Researcher: The target is the bacterial phosphate regulon transcriptional regulatory protein PhoB.

Target sequence: MVYRGGKEILLNRHEFEILVYLASHPGWVRSKEQIYEAVWTEEVMDYENAVMWCISQLRKKLRNNPKRMPYIETVWGMGYKFNSGI

Starting antibody Fv: VH: EVQLLESGGGLVQPGGSLRLSCAASGFTFSNFRMSWVRQAPGKGLEWVSSISKLGSLTYYADSVKGRFTISRDNSKNTLYLQMNSLRAEDTAVYYCARQPRPLGSPEEKQPVWGQGTTVTVSS VL: QAVLTQPASLSASPGASASLTCTLRSGINVGGYNIYWYQQKPGSPPQYLLRYRSDSKKQQGSGVPSRFSGSKDASANAGILLISGLQSEDEADYYCMIYYSDGWVFGGGTKLTVL

This is the structural model for those sequences.
Amino acid sequence: MVYRGGKEILLNRHEFEILVYLASHPGWVRSKEQIYEAVWTEEVMDYENAVMWCISQLRKKLRNNPKRMPYIETVWGMGYKFNSGI
Amino acid sequence: EVQLLESGGGLVQPGGSLRLSCAASGFTFSNFRMSWVRQAPGKGLEWVSSISKLGSLTYYADSVKGRFTISRDNSKNTLYLQMNSLRAEDTAVYYCARQPRPLGSPEEKQPVWGQGTTVTVSS
Amino acid sequence: QAVLTQPASLSASPGASASLTCTLRSGINVGGYNIYWYQQKPGSPPQYLLRYRSDSKKQQGSGVPSRFSGSKDASANAGILLISGLQSEDEADYYCMIYYSDGWVFGGGTKLTVL
């Protein structure tokens, strides 16, 4: 279960596992390959697009203030990381 | 050689507890999701529980939720199943299983099972 | 209703072929799943045979003879394990499995008898 401001945010299994994986080590950059290996249980056709789609959905569901730094940040050419706050 | 070796099975009374262990060797244990699967005498296969690579996420069959706890120690290459409040229907051979790694080598893309350890719950 | 349904038993003659089915529950489309197959002989743990998603996405287990193959019958919403050139050692229980929801789901198993 994930809550933001006391409100439950409904995440599917992949979205939830990505959030936990990234948030367990805030600031660590995880490649699409690392995220896929951590979260998916089986081969899929195009894992990079599958990861990107889940990240996109996760960002939409976690968005609170468009002027704040997002919880999930893209580090171009390297991957994604979780921003713990400041 | 990839191996999974279960231990900790035995005879226990209803309401009792057991802790199963699975020693892994021949592969990088921390790269794999792990699971427990059981088979009651004369019955089919039943998934029991799964755990993520780092141990942060755990999943359970409804039949064992609240009674069983899966865990792992990556520094010891060992998977565990703590079984509490055991019932007669928990009597089974318990198998440790390595789940396929999606982007692994051909060997790593295969499920691997141990030989099993027997748990008997009887008065 | 069970997620995966297998017939309890099947018989076939040596040298013939056996077609073992694994039918998914209505509302779960076979096309979206890797169907895993296991063989189990009495007193032994299950042995991984193969998995099948499509002809381009399949895997034969290590050491598993090519006479074992996987396919799907979309109209029956089923995975298929075909065993050709049946030998007496093929007599065993066969289980199908999918990753479904948060875990694994097995079929009830088929006992294959080779006459």

Modeller: Every structure and outcome here comes from computation, and none from measurement.

Researcher: With residues numbered sequentially along each chain, the first trial is VH p.Lys109Ser in CDR-H3. The lysine lies against target Glu43 and forms a salt bridge with it. What happens?

Modeller: The swap gives a large predicted loss, so the starting design remains the template. The variant cannot be placed reliably on the target, which leaves its contacts unknown. Serine probably lacks the reach and charge that suit this acidic loop.

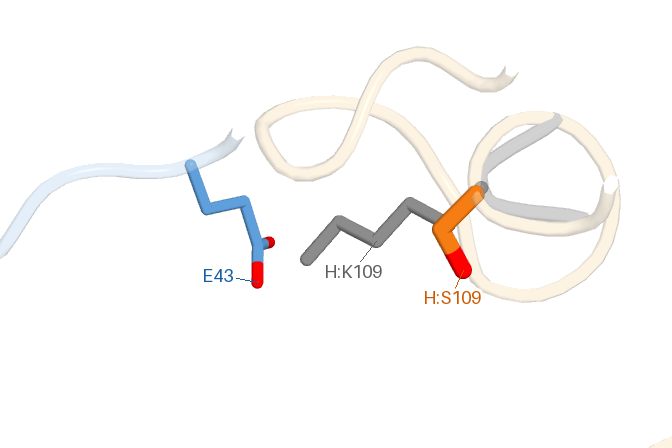
VH p.Lys109Ser is laid onto the starting pose beside target Glu43, with the old side chain gray, the new one orange and the target blue. Throughout, dashed lines are the polar contacts of just the one model drawn; the text counts only contacts that most of the models share.

Researcher: What about VH p.Ser56Asn in CDR-H2, where the serine only grazes target Val20?

Modeller: This variant is expected to be a stronger binder and becomes the template. Asparagine also just brushes Val20. Elsewhere, VH Pro102 trades target Glu43 for Glu37 and Trp40, and VL Asn34 gains a hydrogen bond to the target's Glu43 backbone. Those shifts may contribute, but nothing at the swapped position explains the result.

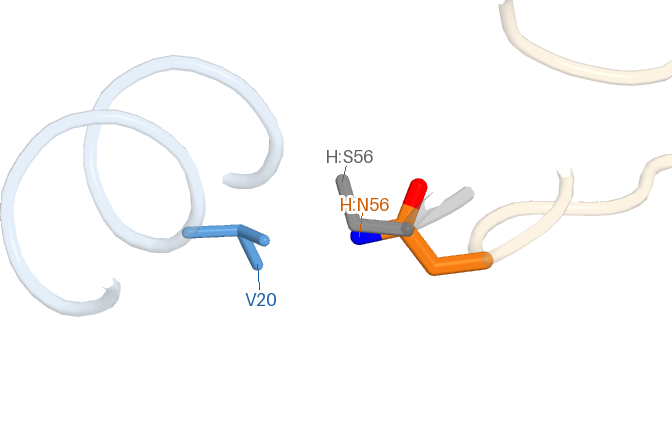
VH p.Ser56Asn is shown with target Val20.

Researcher: VL p.Arg51Phe replaces a framework arginine that makes a salt bridge with target Glu43. How does it fare?

Modeller: It is predicted to destabilize the complex, and the arginine stays. Phenylalanine hardly reaches Glu43, VL Asn34 loses its hydrogen bond to target Glu42, and VL Arg53 comes off target Met45. A bulky, nonpolar ring may sit poorly beside this charged loop and disturb its neighbours.

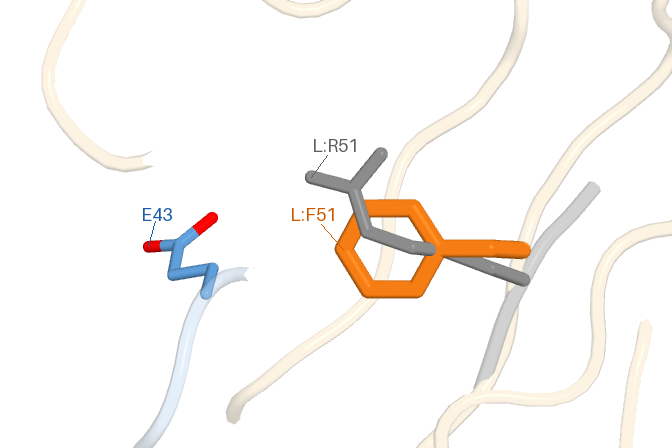
VL p.Arg51Phe appears beside target Glu43.

Researcher: In CDR-L3, VL p.Asp102Trp replaces an aspartate in marginal contact with target Arg13. What follows?

Modeller: A predicted gain, which carries into the template. Tryptophan rests against target Asn12, Arg13 and Phe16, so its broad ring probably covers surface that aspartate leaves open. VL Arg53 also gains a hydrogen bond to the target's Glu43 backbone, although target Glu37 loses its packing with VH Pro102 and its hydrogen bond to the VH Leu103 backbone.

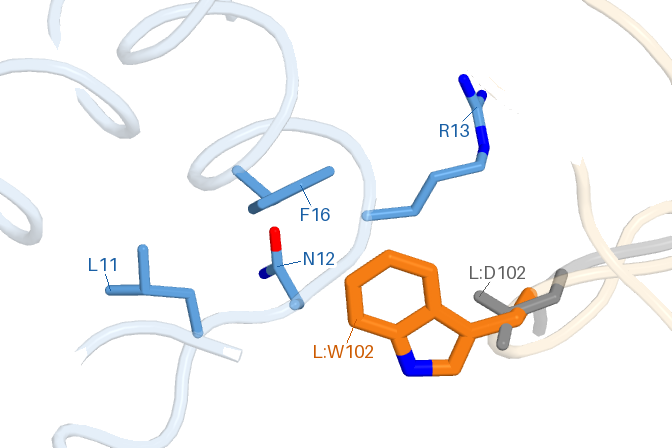
VL p.Asp102Trp is shown with target Leu11, Asn12, Arg13 and Phe16.

Researcher: And VH p.Leu103His? This CDR-H3 leucine sits against Glu33, Tyr36 and Glu37 on a target helix.

Modeller: The variant is expected to be a much weaker binder, so the template keeps leucine. No dependable bound structure emerges. My inference is that a flat, polar ring cannot match leucine's fit against the tyrosine and the carbon stems of the glutamates.

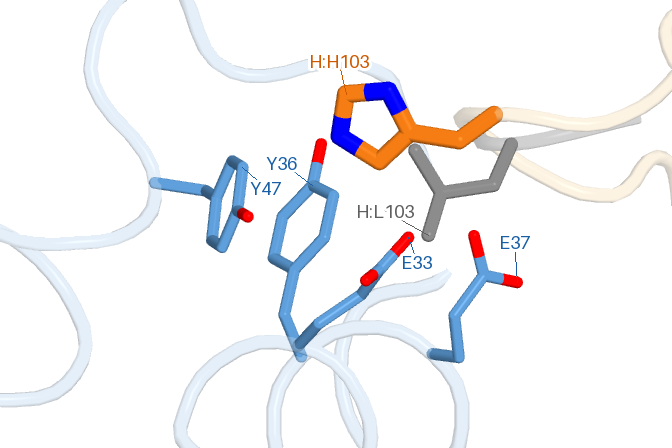
VH p.Leu103His is drawn with target Glu33, Tyr36, Glu37 and Tyr47.

Researcher: The next trial pairs VH p.Ser52Thr in CDR-H2 with VL p.Arg53Leu in CDR-L2. The serine has no consistent target contact, while the arginine touches target Val44 and Met45 and hydrogen-bonds to the Glu43 backbone. What is the result?

Modeller: Together they are predicted to stabilize the complex, and both enter the template. Threonine lightly touches target Glu17, and leucine keeps the Val44 and Met45 contacts without the hydrogen bond. VL Lys57 now meets target Val44, and the VH Leu103 backbone regains its bond to target Glu37. Leucine plausibly suits its two hydrophobic partners, but neither swap can be credited alone.

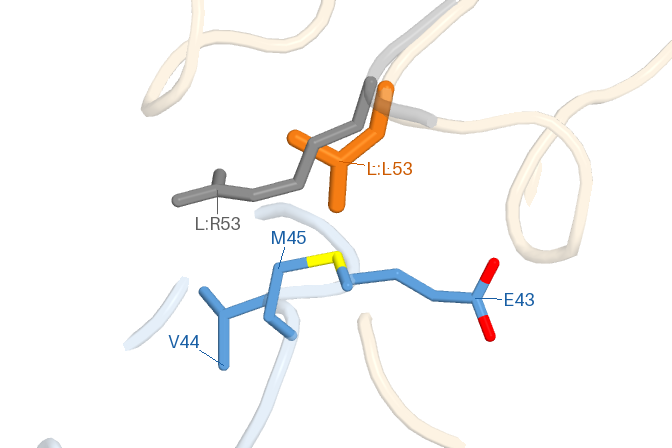
VL p.Arg53Leu is shown with target Glu43, Val44 and Met45.

Researcher: What does VL p.Asn34Val do? This CDR-L1 asparagine contacts target Glu42 and hydrogen-bonds to the Glu43 backbone.

Modeller: Predicted binding is about the same, and the template stands. Valine still meets Glu42 but cannot make the hydrogen bond, and the VH Leu103 backbone bond to target Glu37 also goes. Neither bond appears essential.

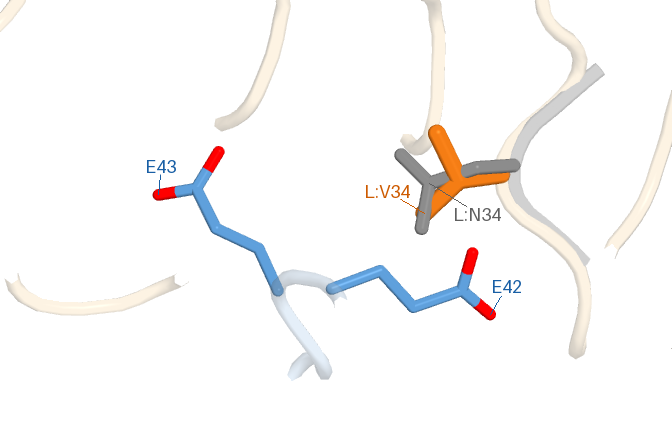
VL p.Asn34Val appears with target Glu42 and Glu43.

Researcher: Next is VH p.Leu57Phe in CDR-H2, where leucine lies across target Phe16, Glu17 and Val20.

Modeller: That brings a predicted loss, so leucine is retained. Phenylalanine touches the same residues, while farther away VH Lys109 loses its salt bridge to target Glu43 and VL Lys57 moves against that glutamate. The ring may fit this helix face less well and shift the binder.

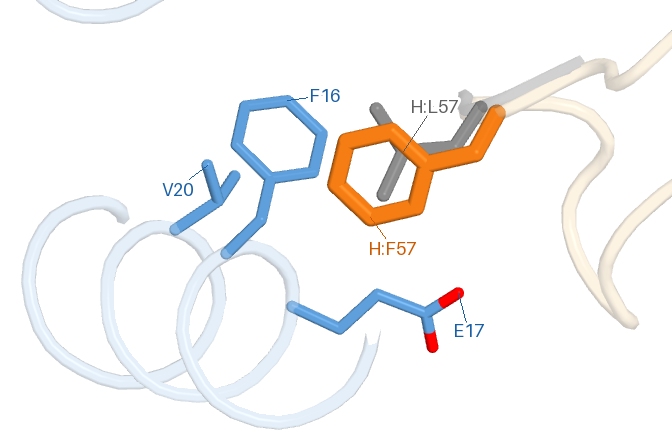
VH p.Leu57Phe is drawn with target Phe16, Glu17 and Val20.

Researcher: VL p.Tyr36Glu changes a CDR-L1 tyrosine that hydrogen-bonds to target Glu42. How does that compare?

Modeller: It comes out roughly level in predicted binding and is not carried forward. The new glutamate has no lasting target contact, and VH Pro102 and VL Asn34 stop packing against Glu42. Target Thr41 loses VH Arg33 but gains contact with VL Tyr99 and hydrogen bonds with VH Gln99 and the VH Pro100 backbone, which may compensate.

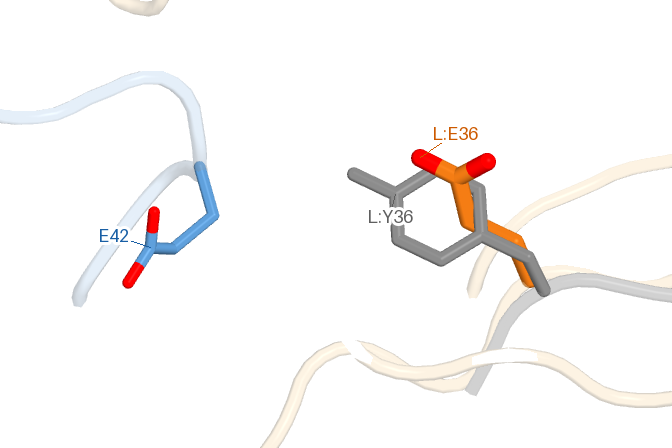
VL p.Tyr36Glu is shown with target Glu42.

Researcher: In CDR-H3, VH Pro102 nestles among target Tyr36, Glu37, Trp40, Thr41 and Glu42. What happens with VH p.Pro102His?

Modeller: The swap is predicted to destabilize the complex severely, and proline stays. Histidine keeps those partners, adding target Glu43 and a hydrogen bond to the Trp40 backbone. VL Lys57 also reaches Glu43, but the VH Lys109 salt bridge breaks. Proline's compact, rigid ring probably shapes the loop in a way that extra contacts cannot replace.

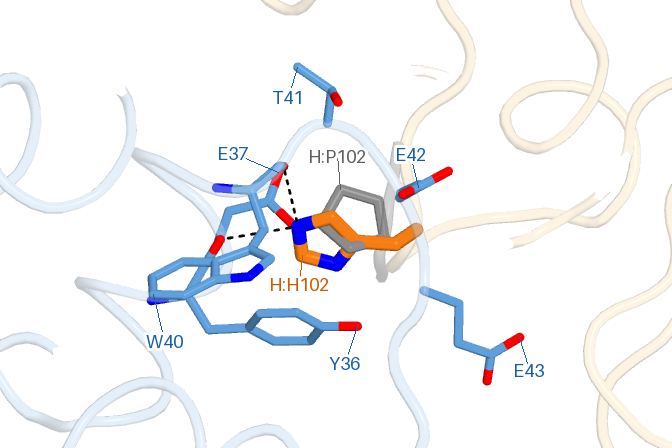
VH p.Pro102His appears among target Tyr36, Glu37, Trp40, Thr41, Glu42 and Glu43.

Researcher: VL p.Asn34Asp returns to the asparagine that touches target Glu42 and bonds to the Glu43 backbone. What does an acid do there?

Modeller: Little change is predicted, and the template keeps asparagine. Aspartate sits near the like charge of Glu43, and the VH Lys109 salt bridge is lost, so that bridge alone may not explain the lysine's value. New hydrogen bonds from VH Gln99 and the VH Pro100 backbone to target Thr41 may offset the cost.

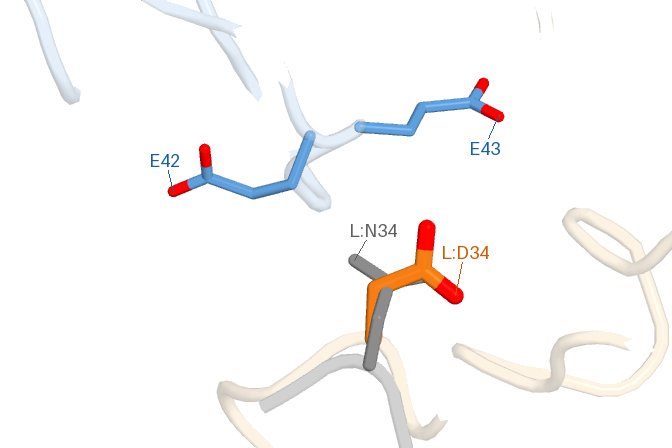
VL p.Asn34Asp is drawn with target Glu42 and Glu43.

Researcher: How about VH p.Pro100Asn in CDR-H3 with VL p.Ser54Trp in CDR-L2? The proline skims target Thr41, and the serine rests on target Met45.

Modeller: The double variant is expected to be a weaker binder, so neither swap is kept. Each new residue makes much the same contact as the old, but VL Leu53 loses Met45, VH Pro102 shifts from target Trp40 to Glu43, and VH Leu103 loses its backbone bond to target Glu37. Tryptophan may crowd its neighbour, or removing proline may loosen the loop, and this trial cannot separate the two.

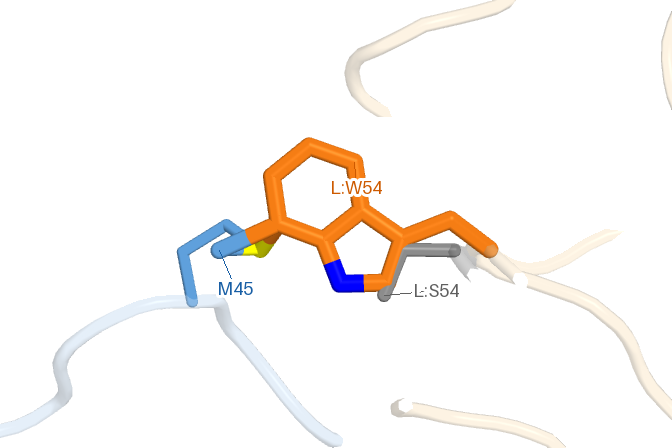
VL p.Ser54Trp is shown beside target Met45.

Researcher: Another pair lies within CDR-H2, VH p.Asn56Tyr and VH p.Leu57Met. The asparagine brushes target Val20, and the leucine covers target Phe16, Glu17 and Val20. What is the outcome?

Modeller: A predicted loss, leaving the template as it is. Tyrosine finds no steady partner on the target, while methionine keeps all of leucine's. The contacts say little about why. Methionine's flexibility could carry a cost, but either swap may be responsible.

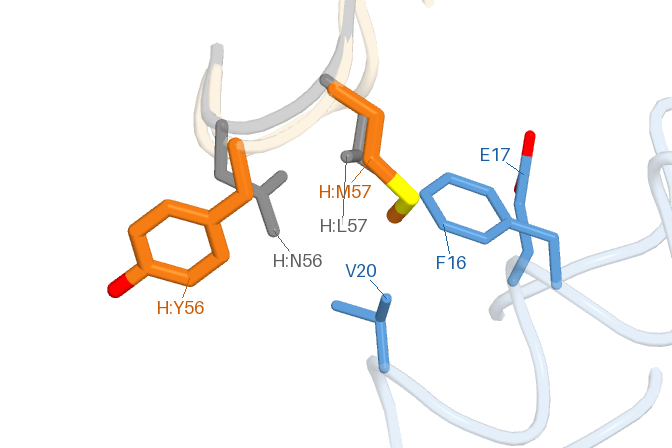
VH p.Asn56Tyr and VH p.Leu57Met appear with target Phe16, Glu17 and Val20.

Researcher: And VH p.Pro102Leu, at the proline that meets target Tyr36, Glu37 and Trp40 through Glu42?

Modeller: Leucine is predicted to destabilize the complex and is set aside. It touches target Tyr36, Glu42 and Glu43, giving up Glu37, Trp40 and Thr41. VH Lys53 and VH Arg101 also lose their salt bridges to target Glu37. As with histidine, a larger residue without proline's backbone constraint seems to change how the loop sits.

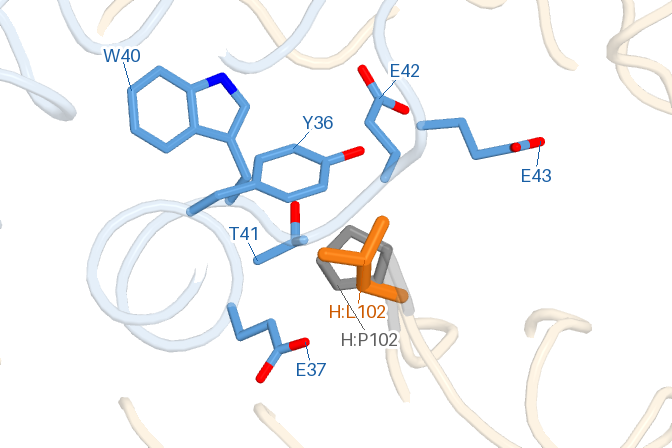
VH p.Pro102Leu is drawn with target Tyr36, Glu37, Trp40, Thr41, Glu42 and Glu43.

Researcher: VL p.Arg51Gln revisits the framework arginine paired with target Glu43. How does glutamine do?

Modeller: Binding is expected to be essentially unchanged, and the template keeps arginine. Glutamine makes no persistent target contact, and the hydrogen bonds from VL Asn34 and VL Tyr36 to the target loop disappear. The salt bridge therefore looks dispensable, suggesting that phenylalanine's predicted loss comes from its bulk or nonpolar character.

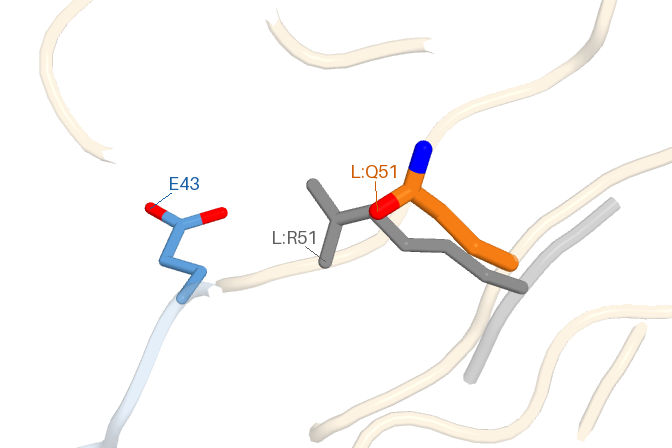
VL p.Arg51Gln is shown with target Glu43.

Researcher: Which design ranks best overall?

Modeller: The template carrying VH p.Ser52Thr, VH p.Ser56Asn, VL p.Arg53Leu and VL p.Asp102Trp. It is expected to be a much stronger binder than the starting design, and its interface is modelled with confidence.

Its sequence is: VH: EVQLLESGGGLVQPGGSLRLSCAASGFTFSNFRMSWVRQAPGKGLEWVSSITKLGNLTYYADSVKGRFTISRDNSKNTLYLQMNSLRAEDTAVYYCARQPRPLGSPEEKQPVWGQGTTVTVSS VL: QAVLTQPASLSASPGASASLTCTLRSGINVGGYNIYWYQQKPGSPPQYLLRYLSDSKKQQGSGVPSRFSGSKDASANAGILLISGLQSEDEADYYCMIYYSWGWVFGGGTKLTVL

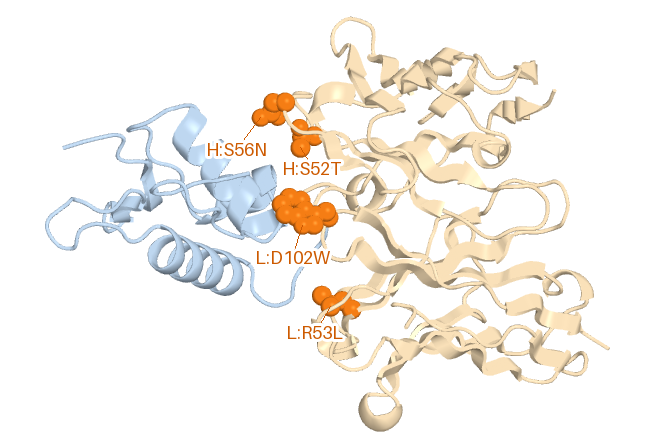
The whole final complex shows the target in pale blue and the binder in pale orange, with side chains that differ from the start as orange spheres.

Researcher: What does this target want from a binder?

Modeller: The predictions favor compact nonpolar side chains on the target's helices: VH Pro102 and VH Leu103 around target Tyr36 and Glu37, and VH Leu57 against target Phe16 and Val20. They also favor a long, positive side chain at VH position 109, beside target Glu43. VH Arg33 pairs with target Glu17, and VH Lys53 and VH Arg101 with target Glu37, though no trial changes them.

Around that core, the predicted gains come with a broad aromatic at VL position 102, asparagine at VH position 56, and the combination of VH Thr52 with VL Leu53, which rests on target Val44 and Met45. The polar contacts of VL Asn34, VL Tyr36 and VL Arg51 each appear replaceable.

The predictions argue against replacing VH Pro102 with larger residues, putting histidine at VH position 103, shortening VH Lys109 to serine, or placing phenylalanine at VH position 57 or VL position 51. At the core, a side chain's fit seems to matter more than how many target residues it touches.